# Nanobody design against a Nocardia Gfo/Idh/MocA-like oxidoreductase N-terminal domain-containing protein

Target sequence: MSTVPVALGWVHPESPALEWDMAQVRRLAQRLGYVLVWAPECSRLPLADQVRAVGAEVVIAPHPEHFDVRTLNAVMGVADIETVCPRLSFARWASSPHSGGPIFRV

Starting nanobody, numbered sequentially along the chain: QVQLQESGGGLVQAGGSLRLSCAASGNIFSIVYVGWYRQAPGKERELVAGIFSGGGTYYADSVKGRFTISRDNAKNTVYLQMNSLKPEDTAVYYCAVGLEGGEIDLSSPGYWGQGTQVTVSS

Predicted structure:
């Protein structure tokens, strides 16, 4: 089986430009060297659980606003986040949330 | 190119077990994902279970605790162990793969086997 790292694509289901957003995510995944995976539409798993099931290194989304705050925090516990426009990178925080909390990024 | 051969389907009584096999050949090192899908008469094809190259697994709620997906890398084969079978598990079961050269939609991967019939009688 392949050793290429996997990214999970994420577009908010209510996006008014769903196909365009998915195409932008695809282009970024290709540029970063990831295999892009889209979860089944019928999945009821929280996004962080989808990340774990897929084994994704990163979640790629069109814009940070596609996440609500709780989803963003949960995902950053298990994966990095990359956005297309604005082009931003969010590093996953430490695995020990009790003692360290989120890792400051600069 | 990847070729997929499913086997292990058949007729079984409710409560019984079957093991499906999906043997892959060709460009097998490009495989990132292998999934089992099923389609019952008059229904849409649905994802049953999947396994990723990194070892992560996914199961539909309807089969959790009853079905187990596994792989044997030496044989390039993925198995679906189906226990505690019910009449509603009756369907054609398909193996499908996602390759590293593109994107993978888990609802509809790009490469499919021919299917194997599973029939569960009451």
């Amino acid at each position: 089986m392949s050793t290429v790292p996997v990214a999970l694509g994420w577009v908010h289901p209510e996006s008014p430009a769903l196909e365009w957003d998915m195409a932008q995510v695809r282009r970024l995944a290709q540029r970063l060297g990831y295999v892009l995976v889209w979860a089944p539409e019928c999945s009821r798993l929280p996004l962080a659980d989808q990340v774990r099931a897929v084994g994704a290194e990163v979640v790629i989304a069109p814009h940070p606003e596609h996440f609500d705050v709780r989803t963003l925090n949960a995902v950053m516990g298990v994966a990095d986040i990359e956005t297309v426009c604005p082009r931003l990178s969010f590093a996953r925080w430490a695995s020990s949330p009790h003692s360290g909390g989120p890792i400051f990024r600069v | 190119q990847v070729q997929l051969q499913e086997s292990g389907g058949g007729l079984v009584q409710a409560g019984g077990s079957l093991r499906l096999s999906c043997a892959a050949s060709g460009n097998i090192f490009s495989i990132v994902y292998v999934g089992w899908y099923r389609q019952a008469p008059g229904k849409e094809r649905e994802l049953v279970a999947g396994i990723f190259s990194g070892g992560g697994t996914y199961y539909a709620d309807s089969v959790k605790g009853r079905f187990t997906i596994s792989r044997d890398n030496a044989k390039n084969t993925v198995y679906l162990q189906m226990n505690s079978l019910k009449p509603e598990d009756t369907a054609v079961y398909y193996c499908a793969v996602g390759l590293e050269g593109g994107e993978i939609d888990l609802s509809s991967p790009g490469y499919w086997g021919q299917g194997t019939q599973v029939t569960v009688s009451s």

All structures and binding outcomes described here came from computational prediction, and none was measured.

## Step 1: Y58L

The starting nanobody served as the first template. Its Y58, in CDR2, rested against L45 in a target loop. Replacing it with leucine was predicted to be harmless, with no real gain, and the template was retained. L58 touched the target's helical A53 instead of L45, so one hydrophobic contact seems to have been traded for another of similar value.

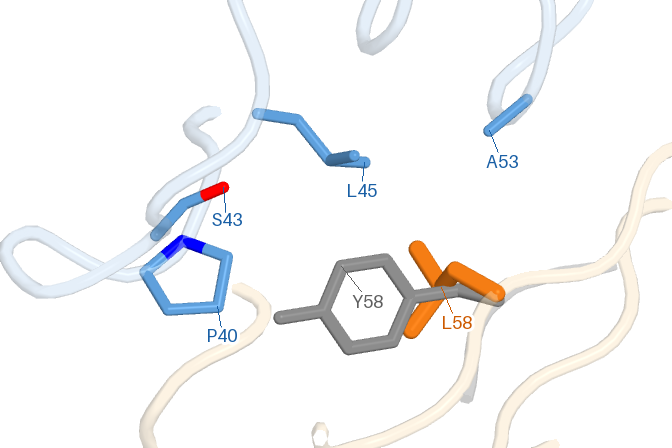
Y58L near target P40, S43, L45 and A53, with the old side chain gray, the new one orange and target residues blue. Here and below, any dashes link polar atoms that lie close in one sampled model; the text goes by what most predictions agree on, which may be fewer bonds.

## Step 2: Y33I

The nanobody's Y33, in CDR1, only grazed the target's M1. With isoleucine in its place, the modelled interface deteriorated severely, and the variant could not be placed reliably on the target. So faint a contact does not explain the loss. The tyrosine may have been supporting the neighboring binding loops.

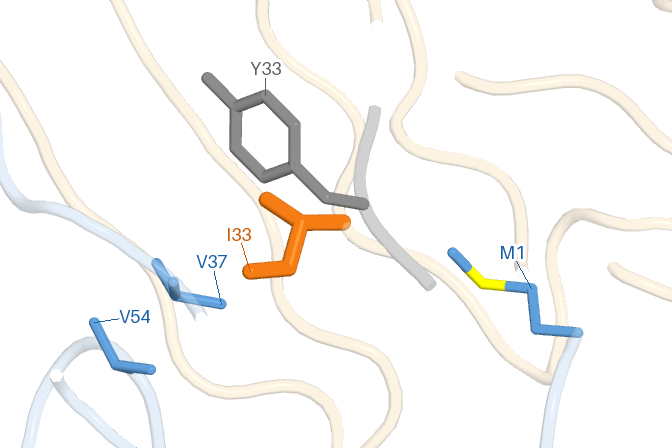
Y33I with target M1, V37 and V54.

## Step 3: Y33S

The same tyrosine, at the edge of target M1, was next changed to serine. This mutation was predicted to be very harmful and again left the binding mode uncertain. Neither a branched hydrophobic residue nor a small polar one could stand in for Y33, which suggests that its ring or its reach mattered.

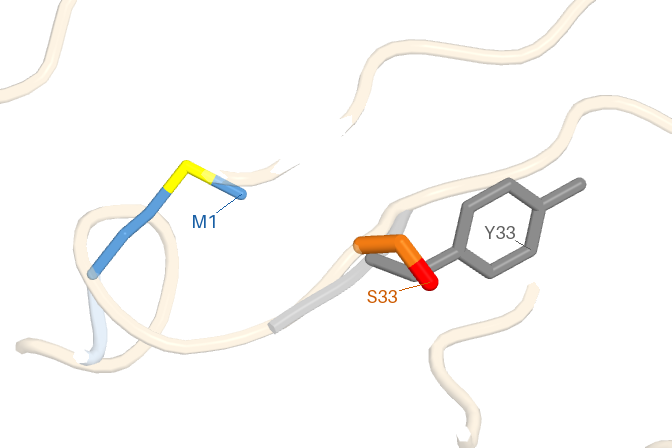
Y33S beside target M1.

## Step 4: S53L

In CDR2, S53 lay against the target's M1 and hydrogen-bonded to the backbone of its S2. Leucine here was expected to reduce affinity sharply, and no dependable complex emerged. Leucine has no hydroxyl to offer a backbone, and its extra bulk probably crowded the start of the target chain.

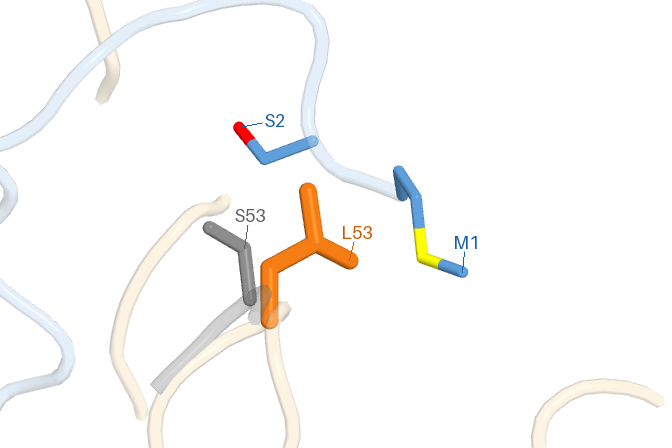
S53L with target M1 and S2.

## Step 5: I31H

The CDR1 residue I31 formed a main-chain hydrogen bond with target S2. A change to histidine was predicted to weaken binding greatly, leaving no trustworthy placement for the nanobody. Histidine has the same backbone groups, so the likely trouble was its polar ring, which may have fitted poorly enough to disturb the loop.

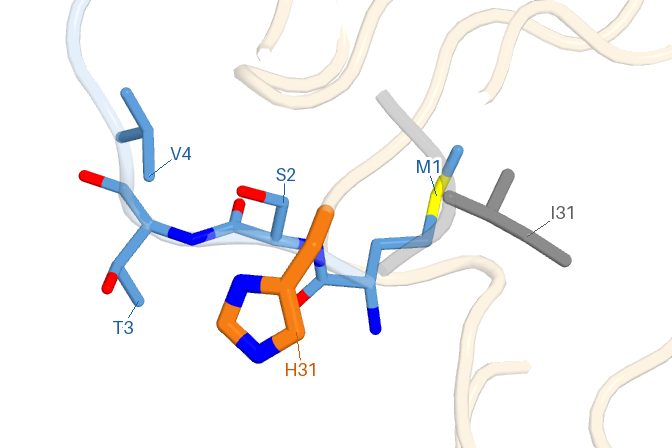
I31H with target M1, S2, T3 and V4.

## Step 6: I104L

I104, in CDR3, ran along a target strand, pairing with the backbone of L36 and W38 while its side chain covered V35 and V37. Its isomer leucine was expected to hurt badly.

L104 kept the backbone bonds and the V37 contact but lost V35, while the nanobody's V32 picked up a contact with target S2. That is a modest rearrangement for such a large decline. Isoleucine branches closer to the backbone and favors an extended conformation, so it may both have fitted the valines better and steadied the pairing.

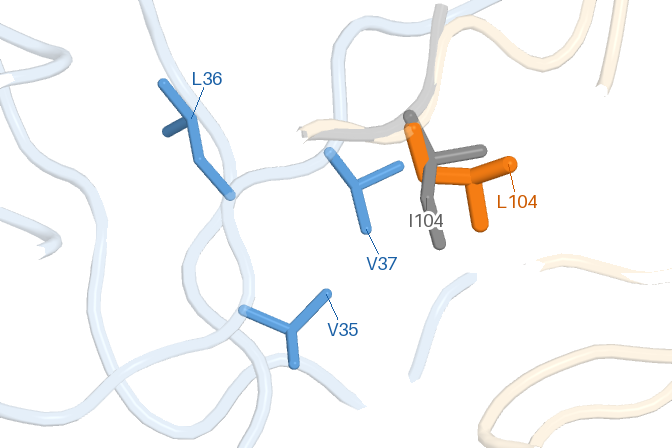
I104L against target V35, L36 and V37.

## Step 7: I31W

Tryptophan was then tried in place of I31, the backbone partner of target S2. The mutation was predicted to be harmful. W31 lost the hydrogen bond and scarcely reached S2. The nanobody's F29 also lost its bond to S2, and its V32 and R71 came away from target V35 and M1, respectively. The large ring probably displaced CDR1 and loosened the surrounding contacts.

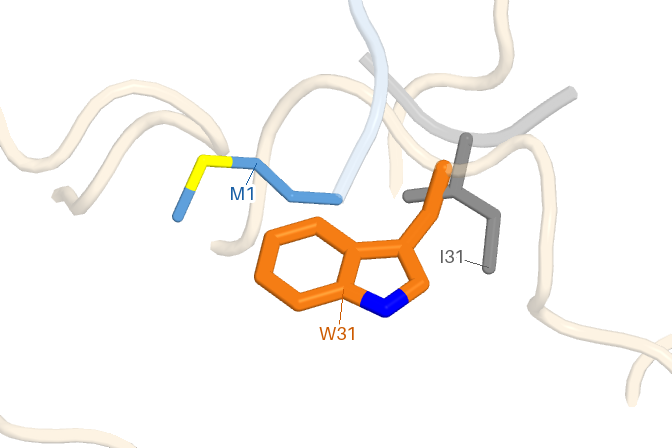
I31W near target M1.

## Step 8: I31L

I31, still bonded through its main chain to target S2, was changed to leucine. The modelled interface improved, and this variant became the template.

L31 preserved the bond and added side-chain contact with target M1, although the nanobody's F52 lost touch with target V37. Leucine's shape apparently let it reach the nonpolar methionine without the disruption seen with histidine or tryptophan.

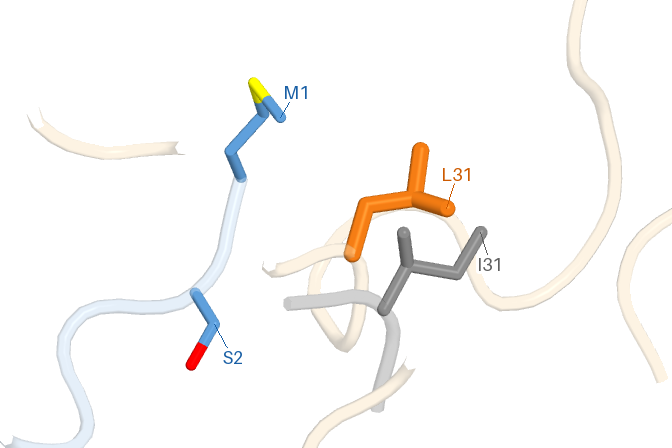
I31L with target M1 and S2.

## Step 9: F29S

F29, in CDR1, engaged the target through a backbone hydrogen bond to S2. Shrinking it to serine was expected to leave affinity about the same, so the I31L template stood. S29 made the same bond, and the framework residue L47 gained a contact with target P40. The phenyl ring evidently contributed little.

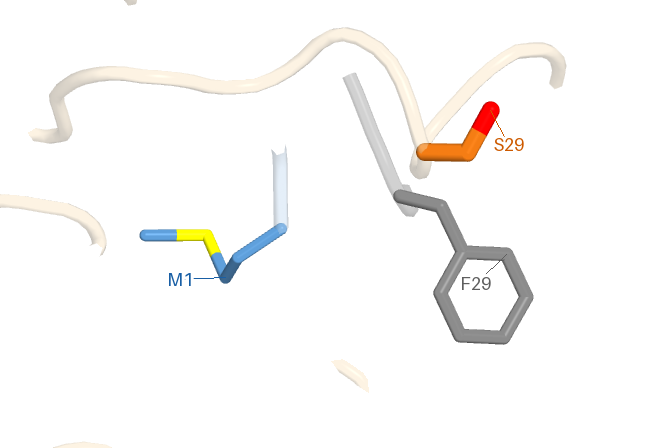
F29S near target M1.

## Step 10: S107F

S107, in CDR3, had bonded to the backbone of target E41 in the starting design, but in the current template it only brushed P40 and E41. Phenylalanine at this position was predicted to be very harmful, and the complex could no longer be modelled with confidence. The ring may have had no room beside this target loop, or may have distorted the adjoining stretch of CDR3.

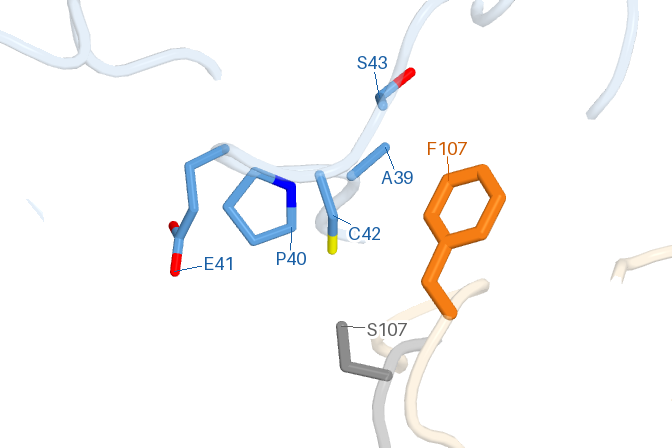
S107F beside the target loop from A39 to S43.

## Step 11: I104S

Serine replaced I104, which covered target V35 and V37 and paired with the backbone of L36 and W38. Predicted binding weakened drastically, with no convincing docked arrangement. Serine could in principle make the same backbone bonds, but it would leave the valines largely uncovered, and the pairing probably depended on that hydrophobic support.

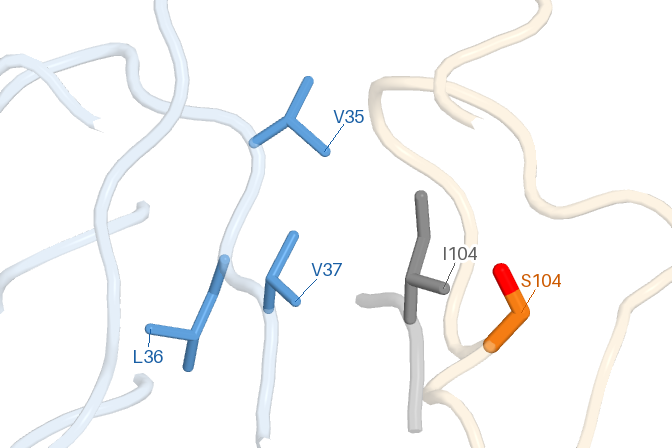
I104S with target V35, L36 and V37.

## Step 12: Y58L

Y58L was revisited on the I31L template, where the tyrosine still leaned on target L45. It was expected neither to help nor to hurt, and was not carried forward. L58 again met target A53 instead, and the nanobody's F52 regained target V37. As in step 1, the contacts seem to have shifted without net benefit.

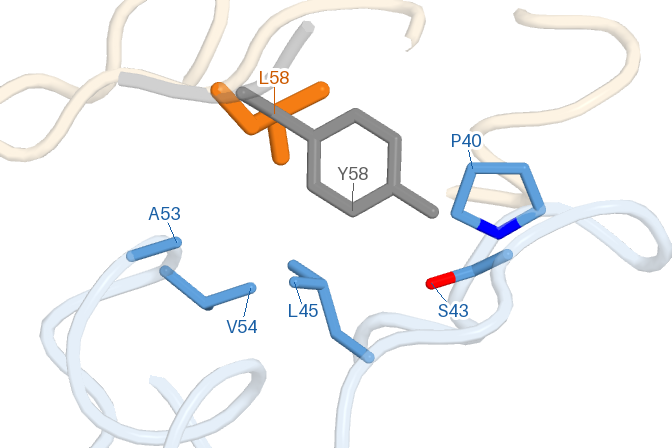
Y58L among target P40, S43, L45, A53 and V54.

## Step 13: Y58W

The same Y58, in contact with target L45, was enlarged to tryptophan. This was expected to enhance affinity, and the template now carried both I31L and Y58W.

W58 kept L45 and reached A39, P40 and S43 in the target loop, along with Q50, A53 and V54 in the helix. Nearby, the nanobody's F52 recovered target V37, and its T57 formed a backbone hydrogen bond with target A53. Tyrosine and leucine had each touched one side of this largely nonpolar site, whereas the indole appeared broad enough to span it.

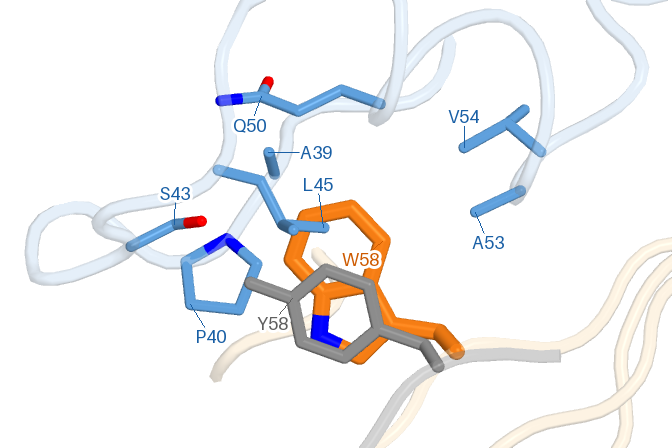
Y58W with target A39, P40, S43, L45, Q50, A53 and V54.

## Step 14: I104S

In the new template, I104 sat against target V35 and remained paired with the backbone of L36 and W38. Mutating it to serine was predicted to be severely harmful, and the nanobody again had no reliable position. The added contacts around W58 apparently could not compensate for losing the hydrophobic side chain at the strand.

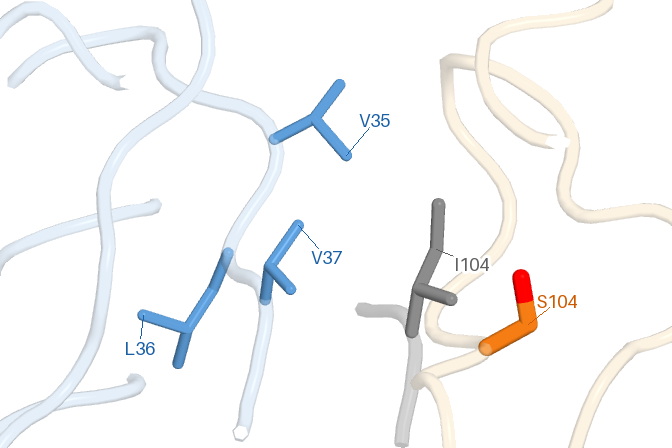
I104S alongside target V35, L36 and V37.

## Step 15: F29Y

F29, bonded through its backbone to target S2, was given a hydroxyl by mutation to tyrosine. The change was predicted to be harmless but no more than that, and the template stayed as it was. Y29 kept the bond. Together with F29S, this suggested that the position worked mainly through its main chain.

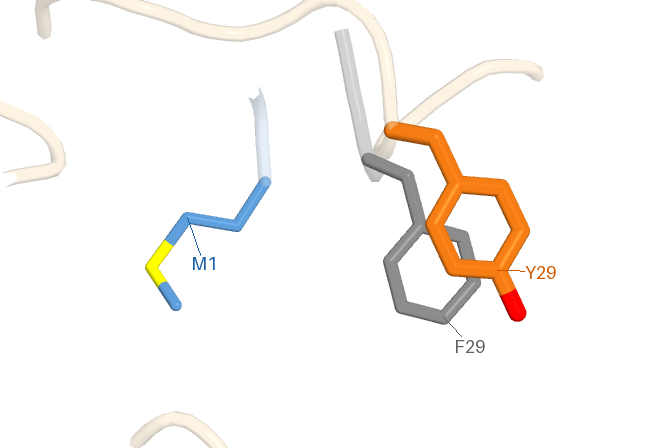
F29Y near target M1.

## Step 16: D105Y

D105, in CDR3, made only marginal contact with target W38. Tyrosine in its place was predicted to strengthen binding, and D105Y joined the template. Y105 settled against both W38 and M22, a residue in a target helix. An aromatic ring probably suited these nonpolar side chains better than a short, charged aspartate did.

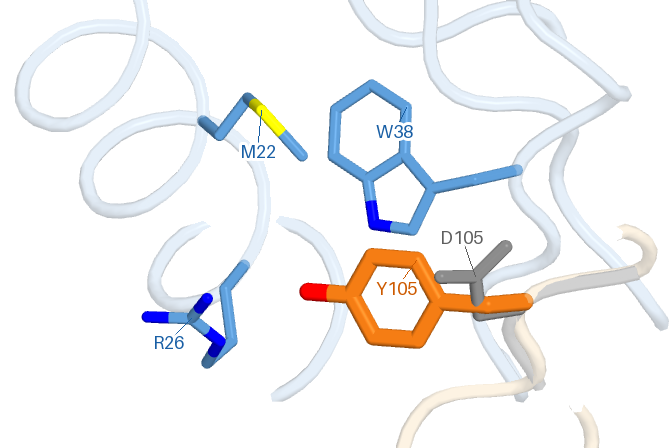
D105Y with target M22, R26 and W38.

## Step 17: W58E

W58 bridged the target's loop residues A39, P40, S43 and L45 and helix residues Q50, A53 and V54. When it was changed to glutamate, the modelled interface deteriorated drastically and no credible binding mode remained, so the template kept its tryptophan. Glutamate would give up the broad ring and put a charge against a mostly hydrophobic surface. Since the smaller leucine had been tolerated earlier, the charge was probably a large part of the cost.

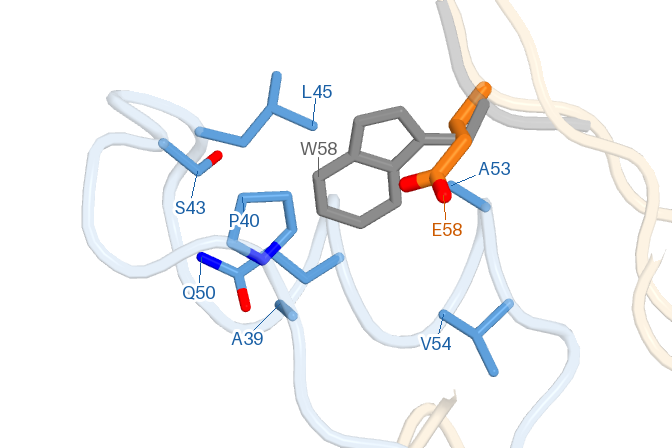
W58E with target A39, P40, S43, L45, Q50, A53 and V54.

## The resulting design

The best design was the template from step 16, carrying I31L, Y58W and D105Y. Its interface was modelled with confidence and was predicted to be far better than that of the starting nanobody.

Final sequence: QVQLQESGGGLVQAGGSLRLSCAASGNIFSLVYVGWYRQAPGKERELVAGIFSGGGTWYADSVKGRFTISRDNAKNTVYLQMNSLKPEDTAVYYCAVGLEGGEIYLSSPGYWGQGTQVTVSS

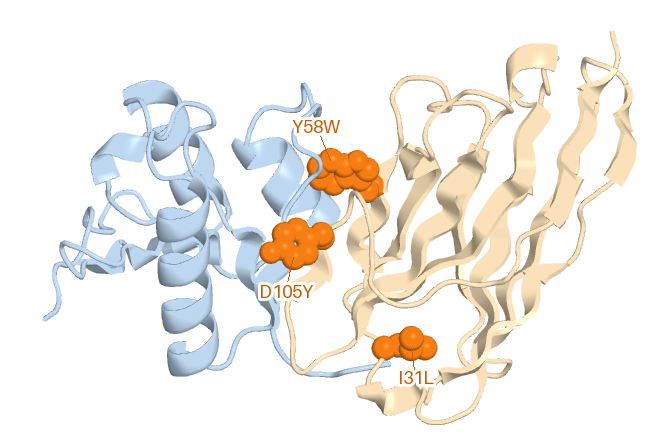
The whole final complex, with the target pale blue, the nanobody pale orange and side chains that differ from the start as orange spheres.

## What the predictions favored for this target

Along the target's V35 to W38 strand, the predictions favored backbone pairing backed by well-fitted hydrophobic side chains. The nanobody's I104 and L106 supplied both, and position 104 needed its isoleucine, with even leucine faring much worse. Tyrosine was preferred to aspartate at 105, facing target M22 and W38. The nanobody's E103 formed a salt bridge with target R26 and a hydrogen bond with W38, though its importance was not tested.

Between the target's A39 to L45 loop and the helix bearing A53 and V54, the predictions favored a broad hydrophobic side chain at nanobody position 58. Tryptophan did best, tyrosine and leucine were comparable, and glutamate was the one to avoid.

Target M1 and S2 were held by backbone bonds from the nanobody's I28, F29 and L31, with help from S53, R71 and E100. Here the predictions favored leucine at 31, disfavored histidine and tryptophan, and preferred the small, polar serine to leucine at 53. Position 29 accepted both small and aromatic residues.

Light contact did not mean that a position was free to change. Although 105 gained from a ring, the predictions argued against phenylalanine at 107 and for keeping tyrosine at 33.